Target, a type II toxin-antitoxin system VapC family toxin from Hymenobacter sp.: MSGRFLLDTNIIIAFLGREPAVLAHLTQAEYFAISCITAGELRYGAHNSGRVEANPHRIDELLRDAIVLGYDEQTSDLYARCKINLKRKGRPINENDLWIAATAMQHGLTLVSRDNDFAATDNLSLVRW

Starting nanobody, numbered sequentially and not by an antibody scheme: QVQLVESGGGSVQAGGSLRLSCAASGNTGLLLAMGWFRQGPGKEREGVASIILADGSTYYTDSVKGRFTISQDNAKNTIYLQMNSLKPEDTAMYFCAGKGLGGLLRNGEESYRYWGRGTQVTVSS

Predicted complex (target, then binder):
Amino acid sequence: MSGRFLLDTNIIIAFLGREPAVLAHLTQAEYFAISCITAGELRYGAHNSGRVEANPHRIDELLRDAIVLGYDEQTSDLYARCKINLKRKGRPINENDLWIAATAMQHGLTLVSRDNDFAATDNLSLVRW
Amino acid sequence: QVQLVESGGGSVQAGGSLRLSCAASGNTGLLLAMGWFRQGPGKEREGVASIILADGSTYYTDSVKGRFTISQDNAKNTIYLQMNSLKPEDTAMYFCAGKGLGGLLRNGEESYRYWGRGTQVTVSS
């Protein structure tokens, strides 16, 4: 069954490394995008030069091809609701992850992430590839 | 950047066969799919066949089903178009095209970022 996904940074790195499972999932997807937060993380990693598979030229080409979702007032409302809910559970997550989760909820996308920190987030559709 | 180079075009009599090749070079890790388009005299460019590189899934436009076969050799970063039972209306410039991550939910020509220069196929009656 095809799906509509928001891809986390580690999934994009895995795509660039040609991991078979990630490639197979991407060929079955109906829709995928990344957040502007993930785009920022990828650009930062490329400038940091410690990632051979993610050099600046590769990242620039990838981002021209990708659907990159920004954020707006609806995103900020979802961010705030997500943050207070996690605080009340005693399960805070970092700011970048909060914005990524809010982007996924805003657009009705399933977040694809290898990060266990997202598991406590209510109303977030989440899969691990 | 990705470079795509077609070869194998030429002239053939109706009913004949040709095999086109498209070799990809450069940053080929960005490619998710490849395919063939064609543009006949006085016509708009149209999709012919495509292949998903990861699993080999194929798609064909109706006018070529049963006659054309797209395939790949991943070790050589190359796709092929075997064209059998050629007709004069198959006469066209054939282009290889490549699709990366950003080609989501888009069909047709606009979803393809990378393009070759084309190879001419002429089918005489």

All structures and outcomes here are computed, not measured, with the effect of each substitution inferred from how a predictive model rates the interface.

## Round 1: L30H+G103E+Y114K

In the binder's CDR1, Leu30 packs against target Glu61 and Leu62. In CDR3, Gly103 grazes target Asp65, while Tyr114 lightly touches target Glu61 and Asp65. Replacing all three is predicted to weaken binding, and the starting design stays.

The variant has no reliable pose. Losing leucine's nonpolar contact or bringing a glutamate near target Asp65 could be responsible, but the three effects cannot be separated.

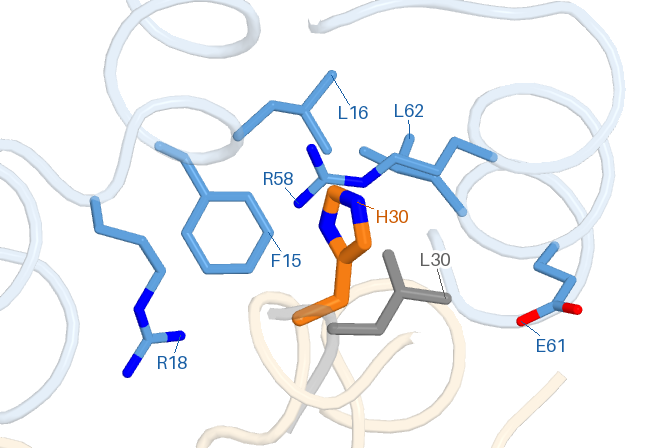
L30H, with the variant laid onto the earlier pose, shows the old side chain in gray, the new one in orange and target residues, including Glu61 and Leu62, in blue. The close-ups each come from a single predicted structure, whose polar contacts are dashed; the description keeps to bonds found in a majority of the models.

## Round 2: L105I

Binder Leu105, in CDR3, rests against target Glu30 and Tyr31. Isoleucine is predicted to be tolerated, ranking about level with the starting design, and is not adopted.

The new side chain lies against target Phe32 instead. One nonpolar contact appears to stand in for another, suggesting that leucine's exact shape matters little here.

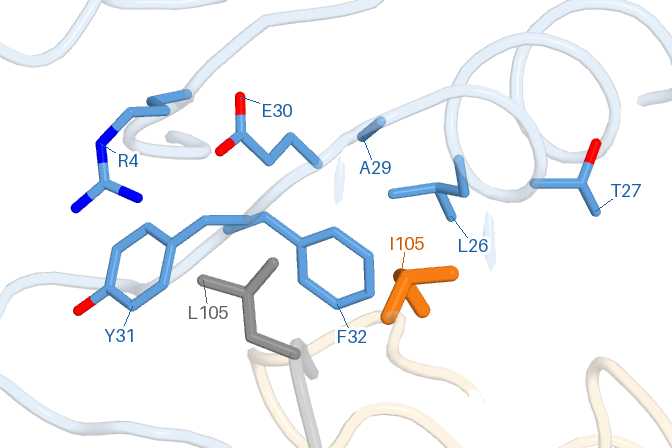
L105I is shown with target Glu30, Tyr31 and Phe32.

## Round 3: Y114K

This time only binder Tyr114 changes, the CDR3 residue that brushes target Glu61 and Asp65. The variant ranks higher and becomes the best design so far.

Lys114 forms salt bridges with both acidic residues, which probably outweighs its closeness to the positive target Arg64. Contacts also shift elsewhere: binder Gly103 gains a backbone hydrogen bond with target Phe32, while binder Gly102 loses one with target Asp65. The lysine alone evidently does not account for the round 1 result.

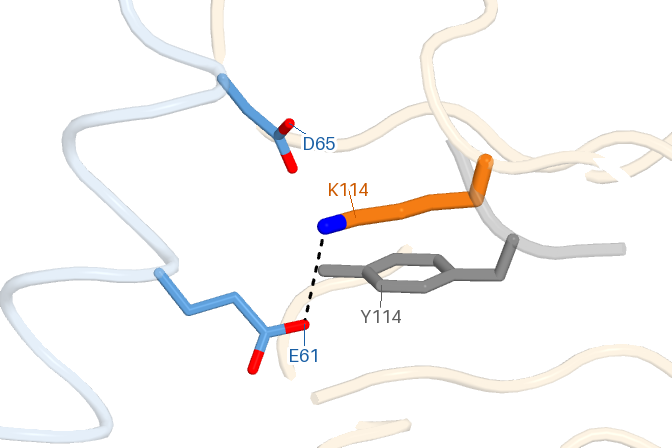
Y114K is shown with target Glu61 and Asp65.

## Round 4: G100I

Gly100 in the binder's CDR3 makes only marginal contact with target Asp65. Isoleucine here is predicted to be severely damaging, so glycine stays.

The model cannot place this variant with confidence. A bulky, branched side chain may not fit, or the loop may need a backbone shape that glycine adopts more easily.

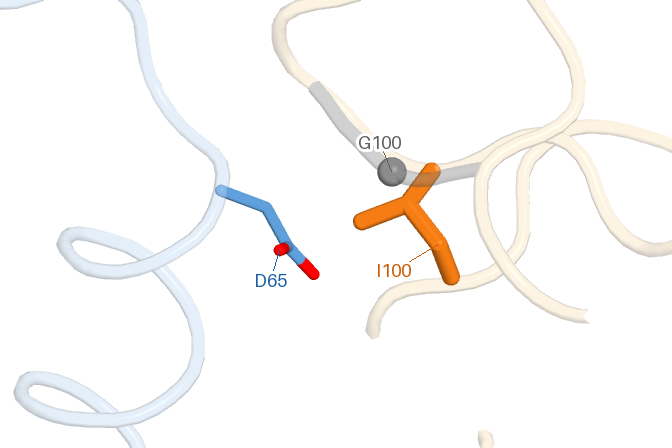
G100I is shown with target Asp65.

## Round 5: G29L

Binder Gly29, in CDR1, hydrogen-bonds to target Arg18 through its backbone. The leucine variant ranks lower than the best design so far and is set aside.

Leu29 keeps that bond and also packs against target Arg18, while contacts come and go across all three CDRs. The new contacts do not explain the drop, though a large side chain may disturb how the loop sits.

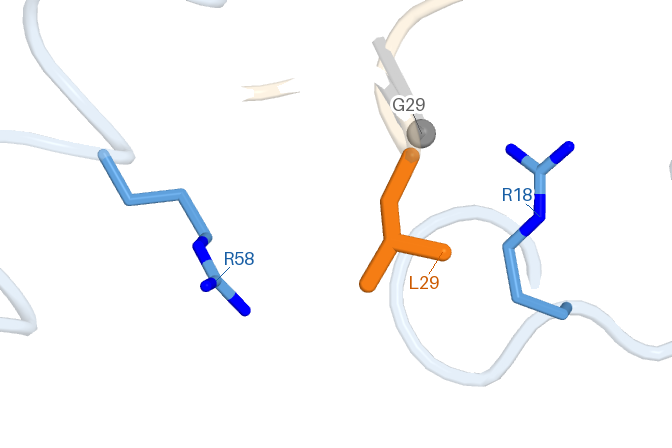
G29L is shown with target Arg18 and Arg58.

## Round 6: L30K+R106Y+R113Y

Binder Leu30 now lies against target Arg58, Glu61 and Leu62. In CDR3, Arg106 and Arg113 hydrogen-bond to the backbones of target Thr27 and Arg64, respectively. Together, the substitutions are predicted to diminish binding sharply, and none is kept.

No dependable pose emerges. Lysine would bring a charge to a partly nonpolar site beside target Arg58, and the tyrosines may not reproduce the arginines' bonds. Any of these could contribute.

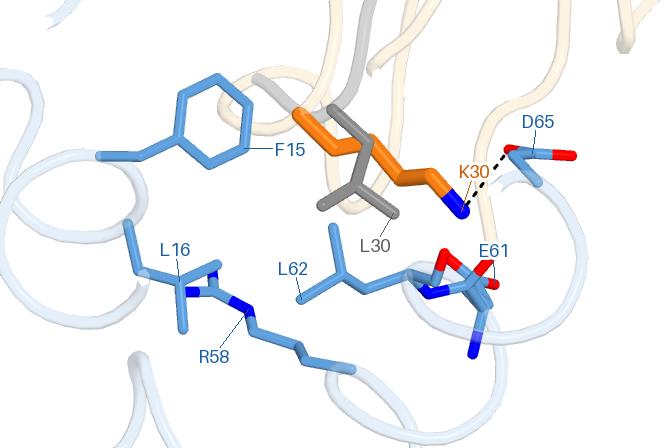
L30K is shown with target Arg58, Glu61 and Leu62.

## Round 7: L101N

Leu101 in the binder's CDR3 nestles among target Leu7, Phe15, Leu26 and Phe32. Asparagine is predicted to weaken binding greatly, and leucine is retained.

The variant's placement on the target is uncertain. Asparagine is close to leucine in size, but its polar amide would likely find few hydrogen-bond partners among these hydrophobic side chains.

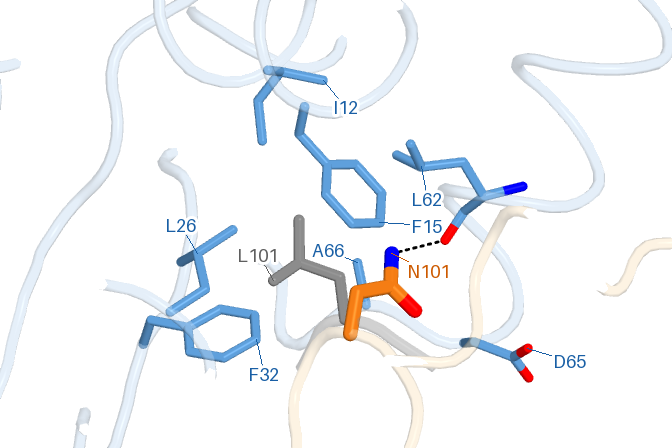
L101N is shown with target Phe15, Leu26, Phe32 and Leu62.

## Round 8: A54H

In CDR2, binder Ala54 only just reaches target Thr27. Histidine is predicted to be advantageous and joins Lys114 in the best design so far.

His54 packs against target Leu23, Ala24 and Thr27, so its ring probably covers a stretch of helix that alanine leaves exposed. Binder Leu32 also gains contact with target Leu26, and binder Leu101 trades target Leu7 for Leu62.

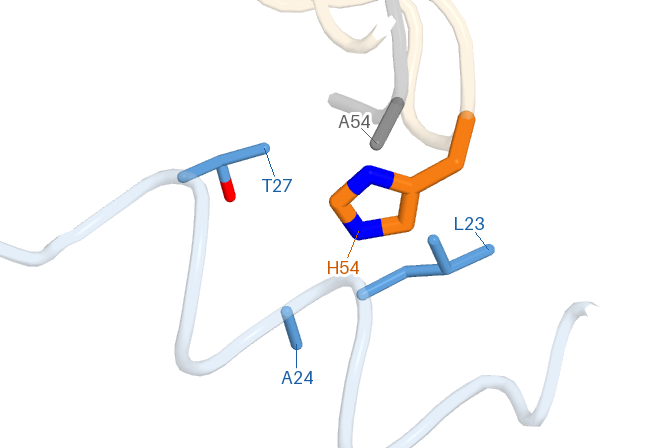
A54H is shown with target Leu23, Ala24 and Thr27.

## Round 9: L101D

Binder Leu101 is now surrounded by target Phe15, Leu26, Phe32 and Leu62. With aspartate in its place, the design ranks far lower and is dropped.

As with asparagine, the model settles on no convincing pose. Burying a charge among nonpolar groups is costly, but since the neutral amide also fares badly, the loss of hydrophobic packing is the likelier common cause.

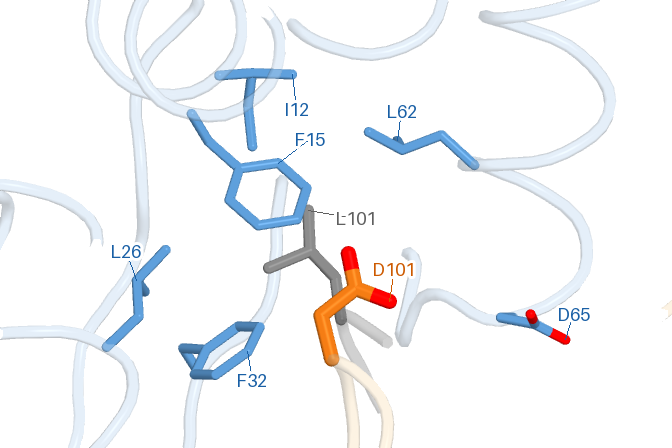
L101D is shown with target Phe15, Leu26, Phe32 and Leu62.

## Round 10: G102R

The next CDR3 residue, binder Gly102, has only faint contact with target Phe32, Asp65 and Ile67. Arginine is predicted to boost binding substantially and is carried forward.

Arg102 packs against target Asp65 and hydrogen-bonds to its backbone, while binder Leu101 gains a backbone hydrogen bond with target Ala66. Despite the opposite charges, no salt bridge appears. The benefit more likely comes from a long side chain that supplies both contact surface and a hydrogen-bond donor.

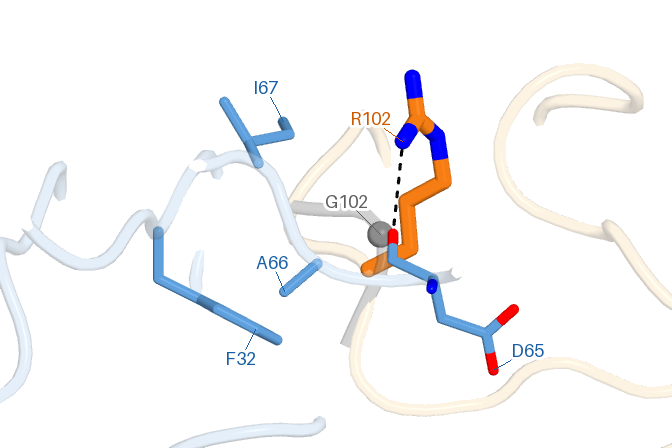
G102R is shown with target Phe32, Asp65, Ala66 and Ile67.

## Round 11: R113G

By now binder Arg113, in CDR3, merely skims target Arg64 and Asp65. Removing its side chain leaves predicted binding essentially unchanged, and the best design so far keeps the arginine.

Gly113 remains in slight contact with target Asp65. Binder Leu101 switches its backbone bond from target Ala66 to Asp65, and binder Arg102 loses its bond to that aspartate's backbone. Arg113 seems to contribute little at this stage.

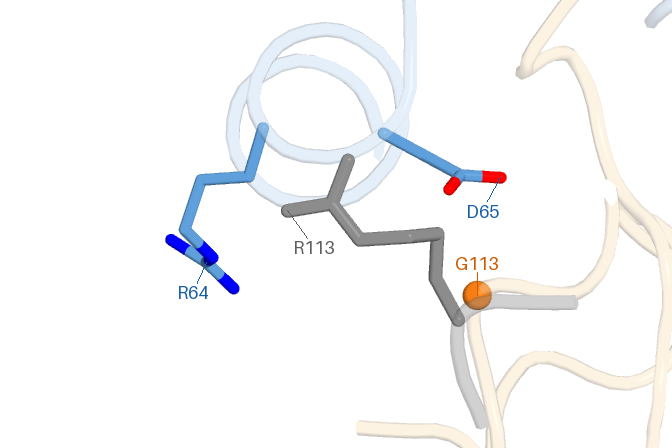
R113G is shown with target Arg64 and Asp65.

## Round 12: G29R

This substitution returns to binder Gly29, whose backbone bonds to target Arg18. Arginine is predicted to be highly damaging, so glycine remains.

Arg29 preserves the bond, packs against target Arg18 and adds a hydrogen bond to the backbone of target Leu16. However, it brings two positive charges together, and binder Leu30 and Leu101 lose contact with target Arg58 and Leu26, respectively. Bulk may be the problem it shares with leucine, with repulsion adding to the cost.

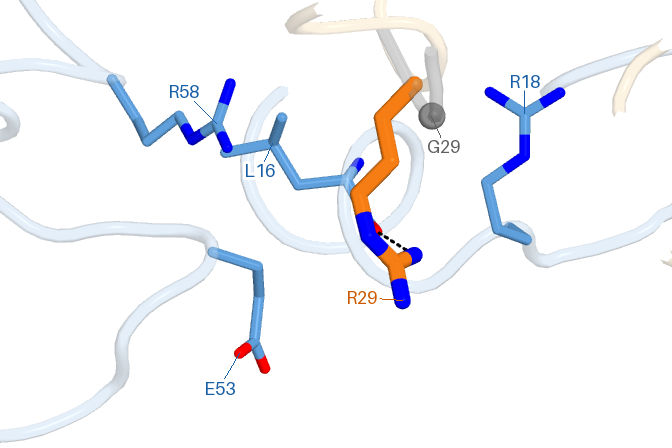
G29R is shown with target Leu16, Arg18 and Arg58.

## Round 13: L30V

Binder Leu30, packed against target Arg58, Glu61 and Leu62, now changes on its own. Valine ranks much lower and is not taken up.

The model finds no trustworthy pose. Valine is also hydrophobic, but it is shorter and branches nearer the backbone, so this site probably depends on leucine's reach and shape.

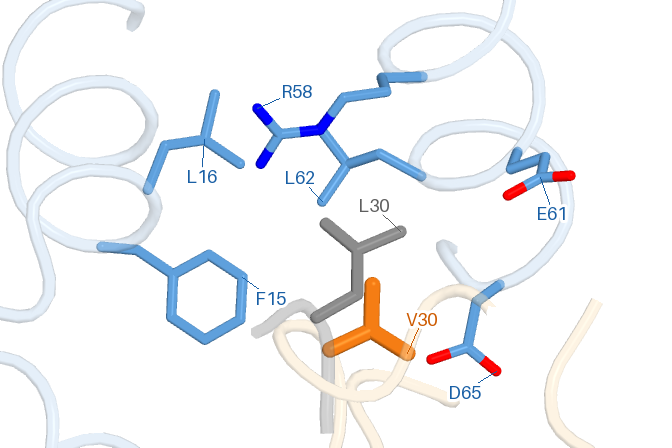
L30V is shown with target Arg58, Glu61 and Leu62.

## Round 14: L105S+G108S+K114Y

All three positions are in the binder's CDR3. Leu105 packs against target Glu30, Gly108 has no consistent target contact, and Lys114 forms salt bridges with target Glu61 and Asp65. The combination is predicted to strengthen binding and becomes the best design so far.

Ser105 makes a backbone-to-backbone hydrogen bond with target Glu30, Ser108 has no steady partner, and the restored Tyr114 hydrogen-bonds to target Glu61. Binder Leu101, Arg102 and Arg113 all gain contacts with target Asp65. No single substitution can be credited, but the salt bridges from round 3 are dispensable in this setting, perhaps because Arg102 now engages that aspartate.

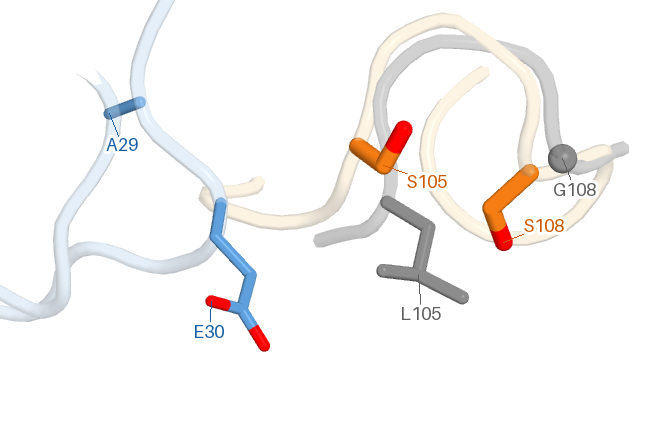
L105S and G108S are shown with target Ala29 and Glu30.

## Round 15: G103P

Binder Gly103, in CDR3, shares a backbone hydrogen bond with target Phe32. Proline is predicted to diminish binding, and glycine is kept.

Pro103 packs against target Tyr31, Phe32 and Ile67, but the hydrogen bond is gone, and binder Leu32 loses contact with target Leu26 and Thr27. Proline has no backbone NH and restricts the loop's shape, which likely costs more than the added packing returns.

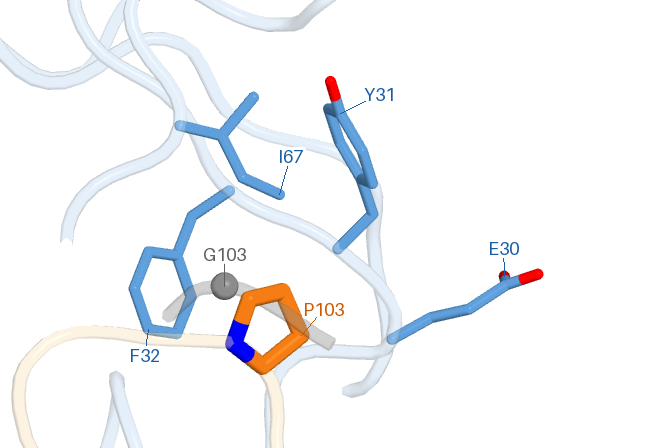
G103P is shown with target Tyr31, Phe32 and Ile67.

## Round 16: G29E+L30F+L104F

In the binder's CDR1, Gly29 lightly touches target Phe15, Arg18 and Arg58, and Leu30 packs against target Arg58, Glu61 and Leu62. In CDR3, Leu104 lies against target Tyr31 and Ile67. This set is predicted to weaken binding severely and is discarded.

Glu29 forms a salt bridge with target Arg58 and a backbone bond to target Arg18. Phe30 keeps target Glu61 and Leu62 but loses Arg58, while Phe104 only grazes target Glu30. The lost packing may outweigh the new charge pair, though the individual effects are unresolved.

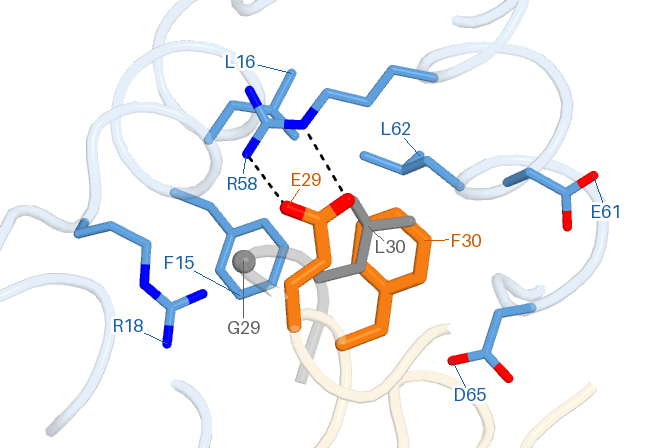
L30F and G29E are shown with target Arg18, Arg58, Glu61 and Leu62.

## The final design and the target's preferences

The best design overall comes from round 14. It carries A54H+G102R+L105S+G108S, has a confidently predicted interface and ranks far higher than the start.

Final sequence: QVQLVESGGGSVQAGGSLRLSCAASGNTGLLLAMGWFRQGPGKEREGVASIILHDGSTYYTDSVKGRFTISQDNAKNTIYLQMNSLKPEDTAMYFCAGKGLRGLSRNSEESYRYWGRGTQVTVSS

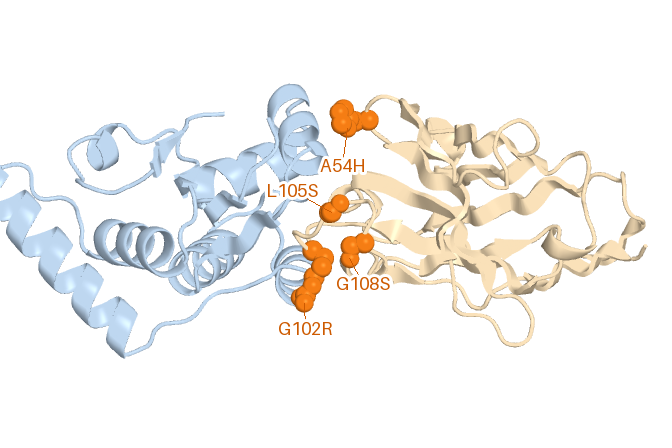
The final complex shows the target in pale blue, the binder in pale orange and the side chains that differ from the start as orange spheres.

The predictions favor two leucine anchors on the binder: Leu101 against target Phe15, Leu26, Phe32 and Leu62, and Leu30 against target Arg58, Glu61 and Leu62. They also favor larger side chains at two once lightly engaged positions, with binder His54 on target Leu23 and Thr27, and binder Arg102 on target Asp65 and Ile67.

Along target Glu30 to Phe32, the preferred design makes backbone hydrogen bonds through binder Gly103 and Ser105, with Leu104 packing between them. Binder position 114 can meet target Glu61 with lysine or tyrosine, depending on the surrounding sequence, while position 113 appears permissive.

The predictions argue against polar or charged residues at binder position 101, a shorter side chain at 30, bulk in place of the glycines at 29 and 100, and proline at 103.